# Antibody Fv variants against a DUF3263 domain-containing protein

Target, a DUF3263 domain-containing protein from Branchiibius hedensis: MSETRSNAESRPSMADLLAFERAWLGRRRDGAYDAAVRQEFGVTTVRHLQRVNALLDDPEAMALDPVTCRVLRSRRAAGMRQRG

Starting Fv, with heavy (HC) and light (LC) chains each numbered sequentially: VH: EVQLQESGPSLVKPSQTLSLTCSVTGDSDIDNSWSWIRKFPGNKLEYMGYIAYDGYAYYHPSLKSRISITRDTSKNQYYLQLNSVTTEDTATYYCASSGGSVWGAGTTVTVSS VL: DIVLTQSPATLSVTPGDSVSLSCRASQSIGLNLHWYQQKSHESPRLLIKYADVLVSGIPSRFSGSGSGTDFTLSINSVETEDFGMYFCQQSYSQPYTFGGGTKLEIK

Predicted starting complex, target first:
């Protein structure tokens, strides 16, 4: 029964992920980012970024924080063009 | 509805090792970090460290030489060990989930001879 | 270590008053400031994340503002259950640190 709600109790909400990413928009994602991700969410940066990428594809993300979503979407698109 | 409960001795003698257990119940995933925080007399809070889902542990630099945070994921238990305690380690000890969203009730430990 | 200085140390108010609690950081911490409430004989409860994000389930009379070094927790129309200690905490850099607290008490 409870598995159908997924890991809601141990998994951050979309709002939590966006609030964290908003706080990092003006900072370089380096070792401090990796440490913050572990401390705030308990997962590796790779897993965290998978969660962030998934929320950016969710149409409700723009309703919660459109500015952060636009910045993160723009950065994802720039990285896909393989520029440095 | 994750619930956290600290357990361990309420009185420890100076120079001994303080050992506390955080028991986690409810619909928790092992994908989390579990922190230890203590509150000293006078309402000063100190973030002691955490253990992440993969076993990585972080320790406050001032405690690094005498602290250990470990886990037994099969029991959903997380452990704090603090060696060589002094009266300055008297505090209420809490465990908390990542981000501080859920806290245990706390356990008061007095270090006294 | 980043020092967080909370003021006032004690704030005495009557239910229905609106109040502001201050937290000042020793260096810029951007938006990486969180607010906790701790009532007598209870564990801390997270109220505000990242300066201004209200935690789900927390009454809307609580709000946060600020960035950089100066942060404010505001309570519109204090209720009797709001009395207790309030702590700010930074997550900008390790070790994470807490402020010394503000006691909100009944006048």

All structures and effects on binding described here were predicted computationally, and none was measured.

1. HC D27->N / LC Y50->S was made on the starting Fv, the first template. HC D27 in CDR-H1 had no lasting contact, while LC Y50 in CDR-L2 lay against target helix residues A19, F20 and A23 and hydrogen-bonded through its backbone to target R22. The variant ranked worse and was dropped. The serine kept that bond and added one to the backbone of target A19, but lost F20 and A23, suggesting that a small polar group could not replace the ring's nonpolar surface.

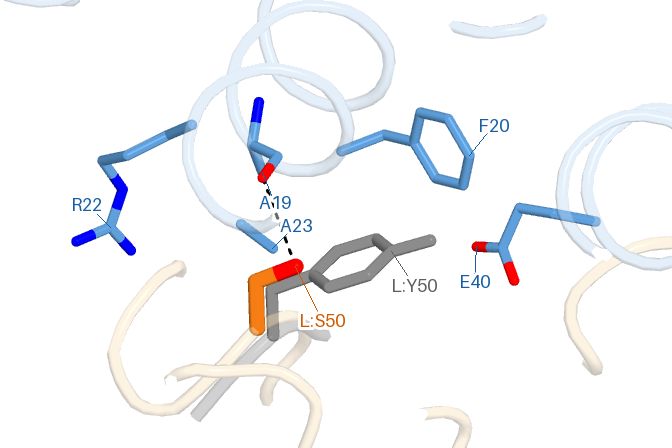
LC Y50->S is shown with the old side chain in gray, the new one in orange and target A19, F20, R22, A23 and E40 in blue. Each close-up shows one of several predicted models, with close polar atoms joined by dashes; some don't hold up in repeat predictions, and the text doesn't count them.

2. HC S97->Y / HC G99->S altered CDR-H3, where S97 had no regular partner and G99 grazed target Q39 and E40. The pair was predicted to stabilize the complex and became the template. HC Y97 found no partner either, and HC S99 only brushed target E40. Nearby, HC A52 met target R38 and HC S98 met target Q39, while HC S33 lost its bond to the R38 backbone. The benefit may have come indirectly, through loop shape.

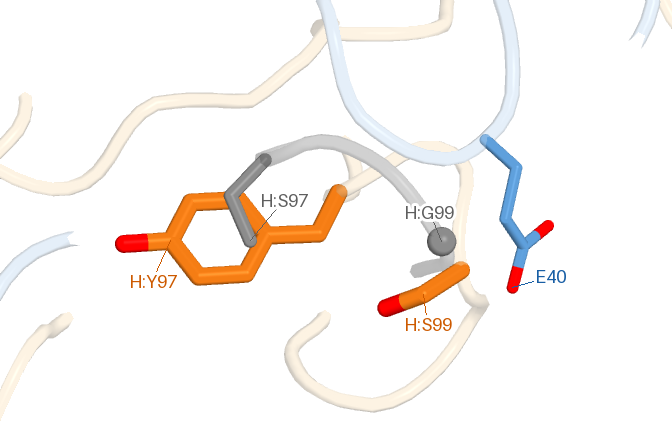
HC S97->Y / HC G99->S is shown with target E40.

3. In HC D27->N / HC Y53->W / LC L31->T, the aspartate had been unengaged, HC Y53 in CDR-H2 had rested on target G42, and LC L31 in CDR-L1 on target R22 and A23. The ranking was essentially unchanged, so the template stayed. The tryptophan covered the target loop from G42 to T44 and bonded to the G42 backbone, the threonine lost target A23, and the asparagine skimmed target S6 and N7. Gains and losses may have cancelled.

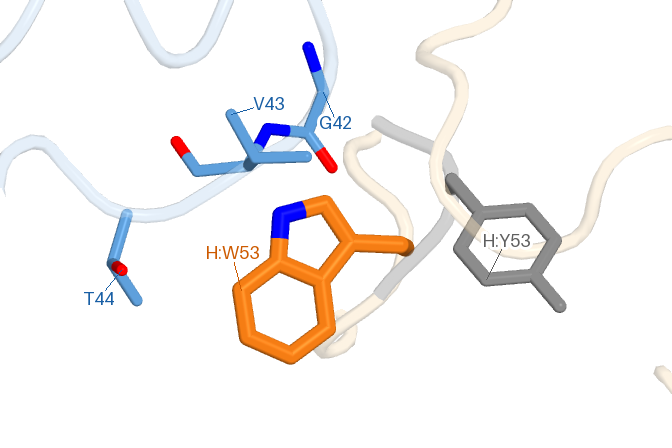
HC Y53->W is shown with target G42, V43 and T44.

4. HC N32->H / HC Y50->I / HC D54->G replaced a CDR-H1 asparagine that lightly touched target F41 and G42, a CDR-H2 tyrosine lying on target Q39, and a CDR-H2 aspartate salt-bridged to target R38. This variant ranked far worse and was discarded. It could not be placed reliably on the target, so its contacts were unknown. Crowding at HC 32, the missing ring and the missing charge were all possible causes.

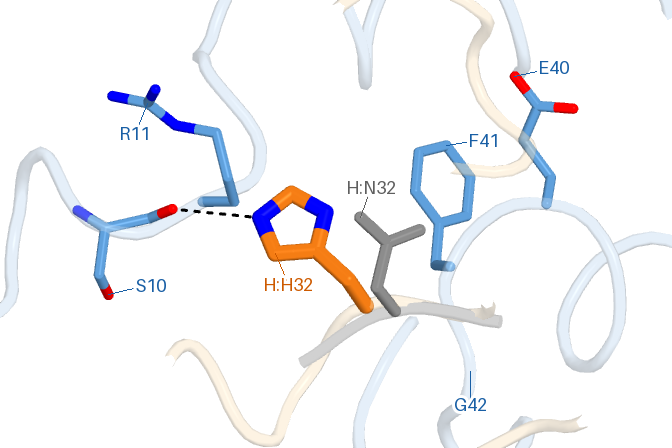
HC N32->H is shown with target S10, R11, E40, F41 and G42.

5. Next came HC I30->V / LC D52->V / LC Y96->L. HC I30 in CDR-H1 had touched target S10, LC D52 in CDR-L2 had formed a salt bridge with target R22, and LC Y96 in CDR-L3 had leaned on target Q39 and hydrogen-bonded to it. Predicted to destabilize the complex, the set was not kept. HC V30 contacted target R5, LC V52 lost the salt bridge, and LC L96 touched target Q39 without bonding. LC Y50 also lost its bond to target R22. The missing polar interactions were a likely cost.

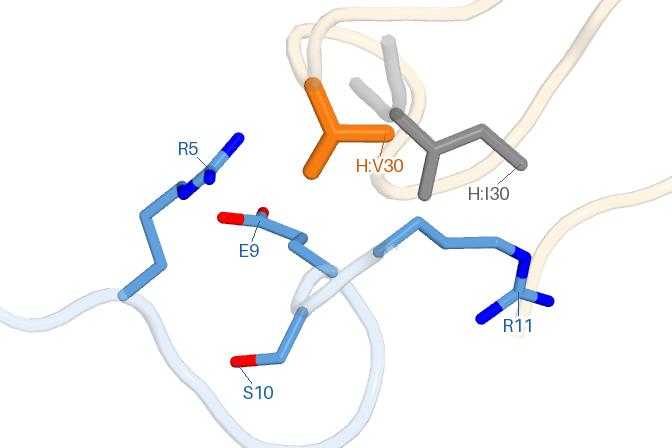
HC I30->V is shown with target R5, E9, S10 and R11.

6. HC I30->T / LC D52->N / LC Q94->S changed the isoleucine on target S10, the aspartate paired with target R22, and a CDR-L3 glutamine hydrogen-bonded to target Q39. It ranked worse than the template, which remained. The threonine disengaged, the serine scarcely reached Q39, and the asparagine held R22 by a neutral hydrogen bond. Together with variant 5, this suggested that the charge at LC 52 mattered, although both variants also removed HC I30.

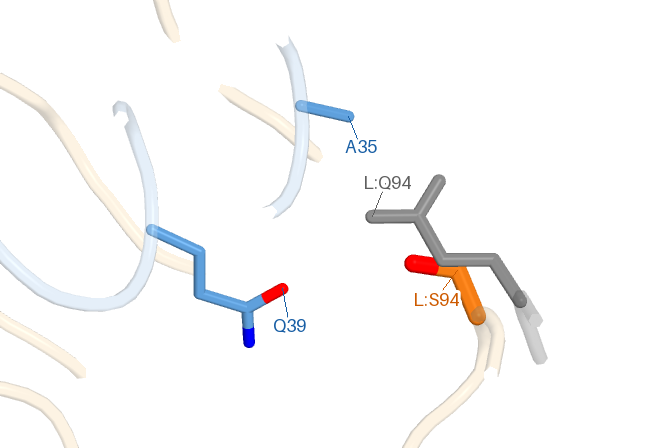
LC Q94->S is shown with target A35 and Q39.

7. HC N32->G / HC W34->Y / LC S93->E involved CDR-H1 and CDR-L3. HC N32 had grazed target F41 and G42, and the other two had no persistent contacts. The variant ranked better and was adopted as the template. The new residues added no contacts themselves, but HC A52 settled against target G42, HC Y53 formed a main-chain hydrogen bond with it, and HC S98 traded its contact with target Q39 for a bond to the E40 backbone. Glycine's small size or flexibility may have helped the loops seat, though its effect was not isolated.

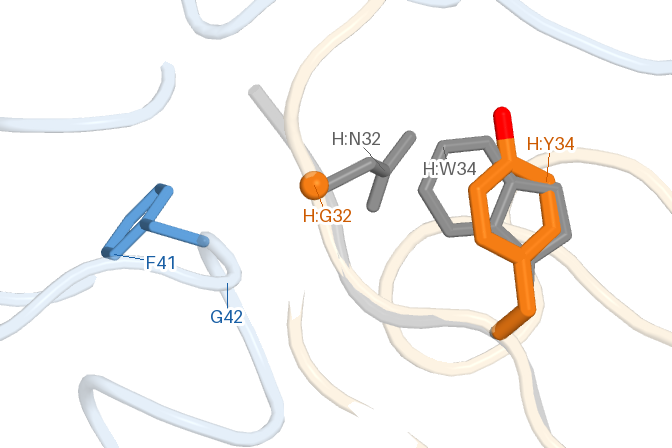
HC N32->G / HC W34->Y is shown with target F41 and G42, with the old binder laid onto the new pose.

8. HC G32->P / HC Y53->L / LC Y50->S replaced the glycine beside target F41 and G42, the tyrosine whose backbone bonded to G42, and the ring covering target A19, F20 and A23. It was predicted to destabilize the complex severely and was dropped. No trustworthy binding arrangement emerged. The serine had already appeared in a poorer variant, and proline may have restricted CDR-H1, but there were no dependable contacts to tell these causes apart.

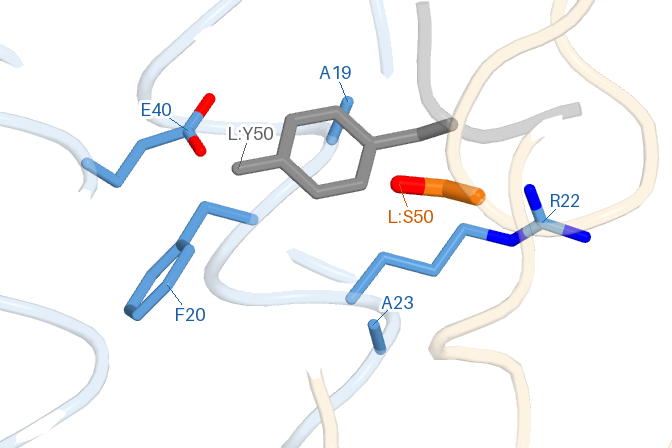
LC Y50->S is shown with target A19, F20, R22, A23 and E40.

9. Before HC Y56->W / HC Y97->K / LC Y50->N, HC Y56 in CDR-H2 lay along target R38, HC Y97 brushed target S10, and LC Y50 covered target A19, F20 and A23 while bonding to R22. The variant ranked far worse, leaving the template in place. Both HC replacements kept their partners, but LC N50 retained only target A23, and HC Y53 lost its bond to target G42. Loss of the LC ring again seemed a likely contributor.

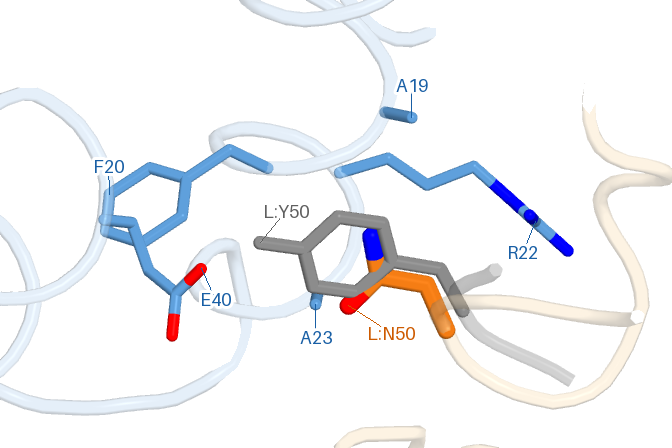
LC Y50->N is shown with target A19, F20, R22, A23 and E40.

10. HC G32->K / LC K49->L exchanged the glycine next to target F41 and G42 and a framework lysine salt-bridged to target D16. A large destabilization was predicted, and neither mutation was kept. The leucine made no lasting contact, the new lysine only skimmed F41 and G42, and HC Y53 lost its bond to target G42, although LC Y96 gained one to target E40. Either the broken salt bridge or bulk at HC 32 could have been responsible.

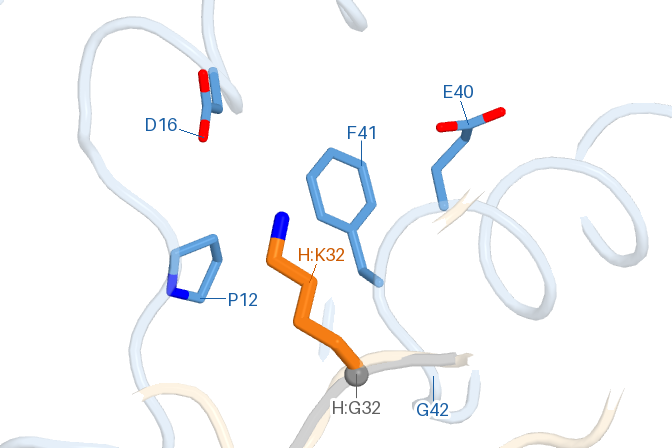
HC G32->K is shown with target P12, D16, E40, F41 and G42, with the old binder superimposed on the new pose.

11. LC K49->N / LC Y50->W changed the lysine paired with target D16 and the neighbouring tyrosine on target A19, F20 and A23. This pair ranked about level with the template and was not carried forward. The salt bridge and the backbone bond to target R22 disappeared, but the tryptophan preserved the nonpolar contacts and reached target E40, to which LC Y96 also bonded. Either the salt bridge was dispensable, which would implicate HC K32 in variant 10, or the new contacts compensated for it.

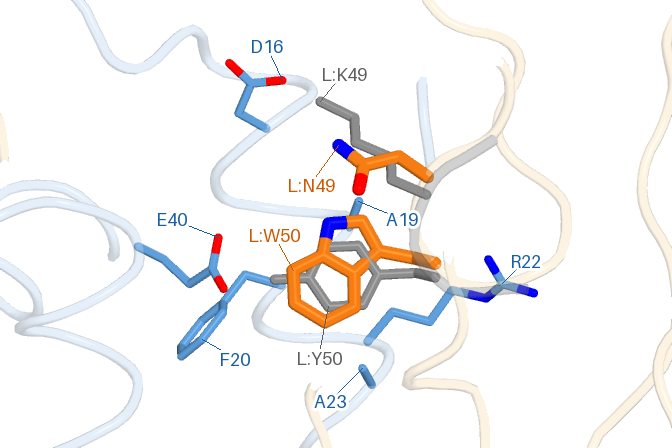
LC K49->N / LC Y50->W is shown with target D16, A19, F20, R22, A23 and E40.

12. LC V53->P / LC Y96->F altered a CDR-L2 valine in faint contact with target A19 and R22 and the tyrosine against target Q39. The result ranked worse and was set aside. The proline lay against R22 and the phenylalanine still met Q39, but LC K49 switched from target D16 to E40, and HC S33 no longer rested on target Q39. Proline may have reshaped its loop, or the tyrosine hydroxyl may have mattered; the contacts did not settle which.

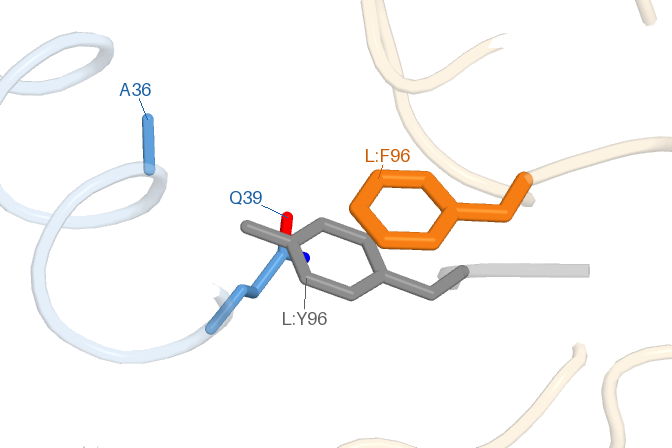
LC Y96->F is shown with target A36 and Q39.

13. HC G32->Q / HC S101->L / LC Y96->W enlarged the glycine near target F41 and G42, an unengaged CDR-H3 serine, and the tyrosine on target Q39. Together they were predicted to destabilize the complex greatly, and the template stood. The tryptophan kept Q39 and hydrogen-bonded to it, while the glutamine added only glancing contacts with target R11 and P12, and the leucine with target A8. HC S98 lost its bond to the target E40 backbone, possibly because a side chain at HC 32 disturbed the fit.

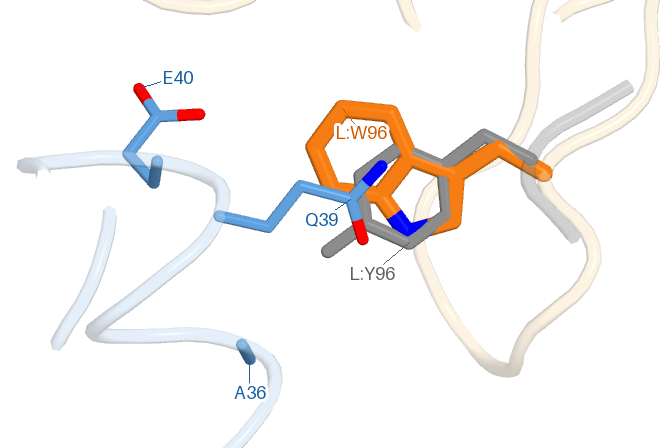
LC Y96->W is shown with target A36, Q39 and E40.

14. In HC D54->E / HC Y97->H / LC Y92->W, the aspartate had paired with target R38, HC Y97 had grazed target S10, and LC Y92 in CDR-L3 had lain against target R27 and bonded to it through its backbone. Predicted stability hardly moved, and the template was retained. The glutamate and tryptophan reproduced the old interactions, suggesting that an acid and an aromatic ring were enough at these sites. The histidine had no regular contact, and HC S98 lost its bond to target E40.

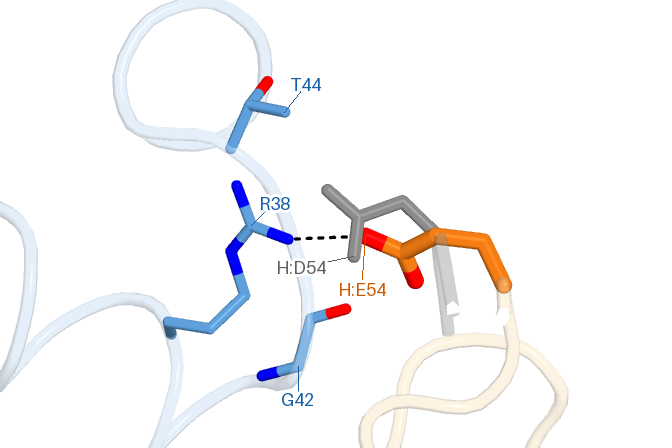
HC D54->E is shown with target R38, G42 and T44.

15. HC S28->Y / HC Y53->S / LC A51->V changed unengaged residues in CDR-H1 and CDR-L2, along with the tyrosine whose main chain bonded to target G42. The variant ranked better and became the template. HC S53 kept that bond and added a side-chain bond to the G42 backbone. The HC Y28 backbone bonded to target R11 and LC Y96 to target E40, while LC V51 stayed unengaged and HC D31 lost a salt bridge with target R51. The added hydrogen bonds plausibly outweighed that loss, but no single mutation could be credited.

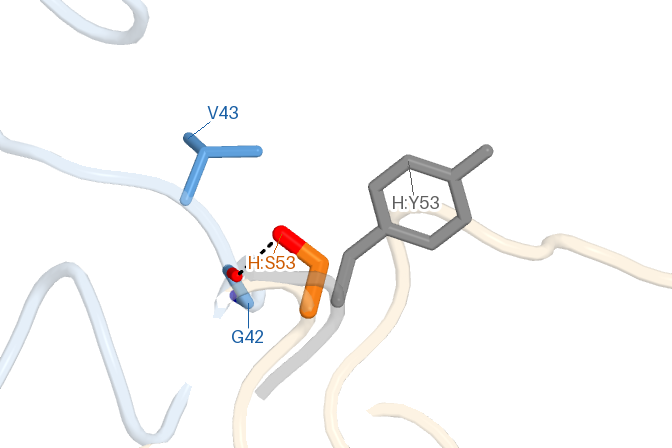
HC Y53->S is shown with target G42 and V43.

16. HC G32->L / LC S91->F replaced the glycine bordering target F41 and G42 and a CDR-L3 serine just within reach of target E40. It ranked far worse and was discarded. The leucine gained no contacts, the phenylalanine found no partner, and LC Y96 lost its bond to target E40, although HC Y47 gained one to target Q39. As with the other replacements of HC G32, lack of room was a plausible cause, but the accompanying mutation could also have contributed.

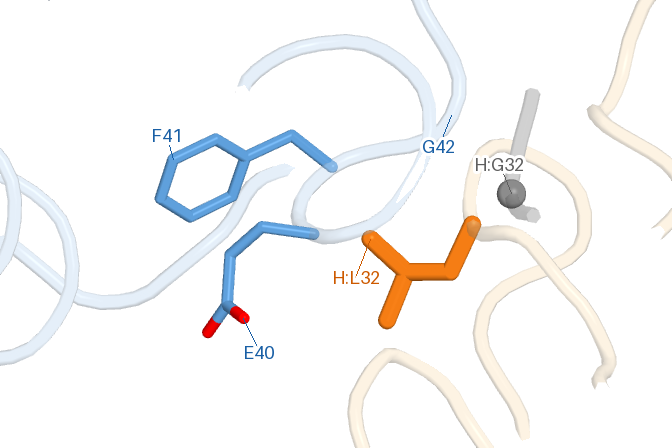
HC G32->L is shown with target E40, F41 and G42.

Variant 15 was the best overall, ranking far better than the starting Fv and with a confidently predicted interface. It carried HC S28->Y / N32->G / W34->Y / Y53->S / S97->Y / G99->S and LC A51->V / S93->E.

Final Fv: VH: EVQLQESGPSLVKPSQTLSLTCSVTGDYDIDGSYSWIRKFPGNKLEYMGYIASDGYAYYHPSLKSRISITRDTSKNQYYLQLNSVTTEDTATYYCAYSSGSVWGAGTTVTVSS VL: DIVLTQSPATLSVTPGDSVSLSCRASQSIGLNLHWYQQKSHESPRLLIKYVDVLVSGIPSRFSGSGSGTDFTLSINSVETEDFGMYFCQQSYEQPYTFGGGTKLEIK

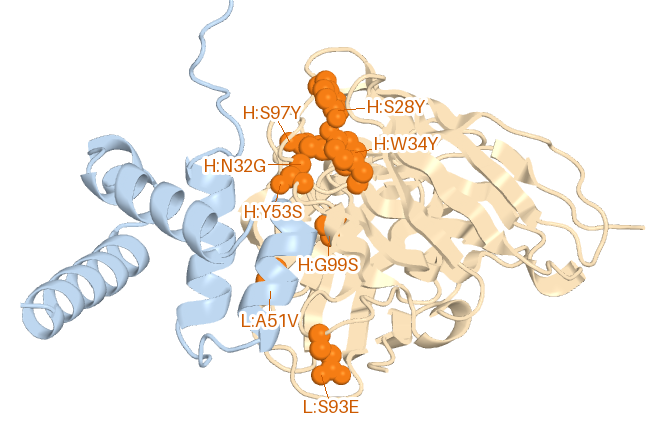
The whole final complex is shown with the target in pale blue, the binder in pale orange and the side chains that differ from the start as orange spheres.

Because mutations always came in groups, the preferences at each position were inferred. On the target helix from D16 to A23, the predictions favored a large aromatic residue at LC 50, tyrosine or possibly tryptophan, over A19, F20 and A23, and an acid at LC 52 facing target R22. LC L31 added nonpolar contact there. LC K49 paired with target D16 but was replaceable when LC 50 was tryptophan. Either tyrosine or tryptophan served at LC 92, against target R27.

Along target R38 to G42, the predictions favored an acid at HC 54 for R38, rings at HC 50 and HC 56 against R38 and Q39, and hydrogen-bonding side chains at LC Q94 and LC Y96 for Q39 and E40. Serines at HC 33, 53 and 98 bonded to the target backbone, and glycine was preferred at HC 32, probably because it left room for that close approach. In the final model, HC D27 and HC D31 also paired with target R11 and R47, respectively.

The changes to avoid, judging by the variants that ranked worse, were bulky residues or proline at HC 32, small polar residues at LC 50, loss of the acids at LC 52 and HC 54, and replacement of LC Y96.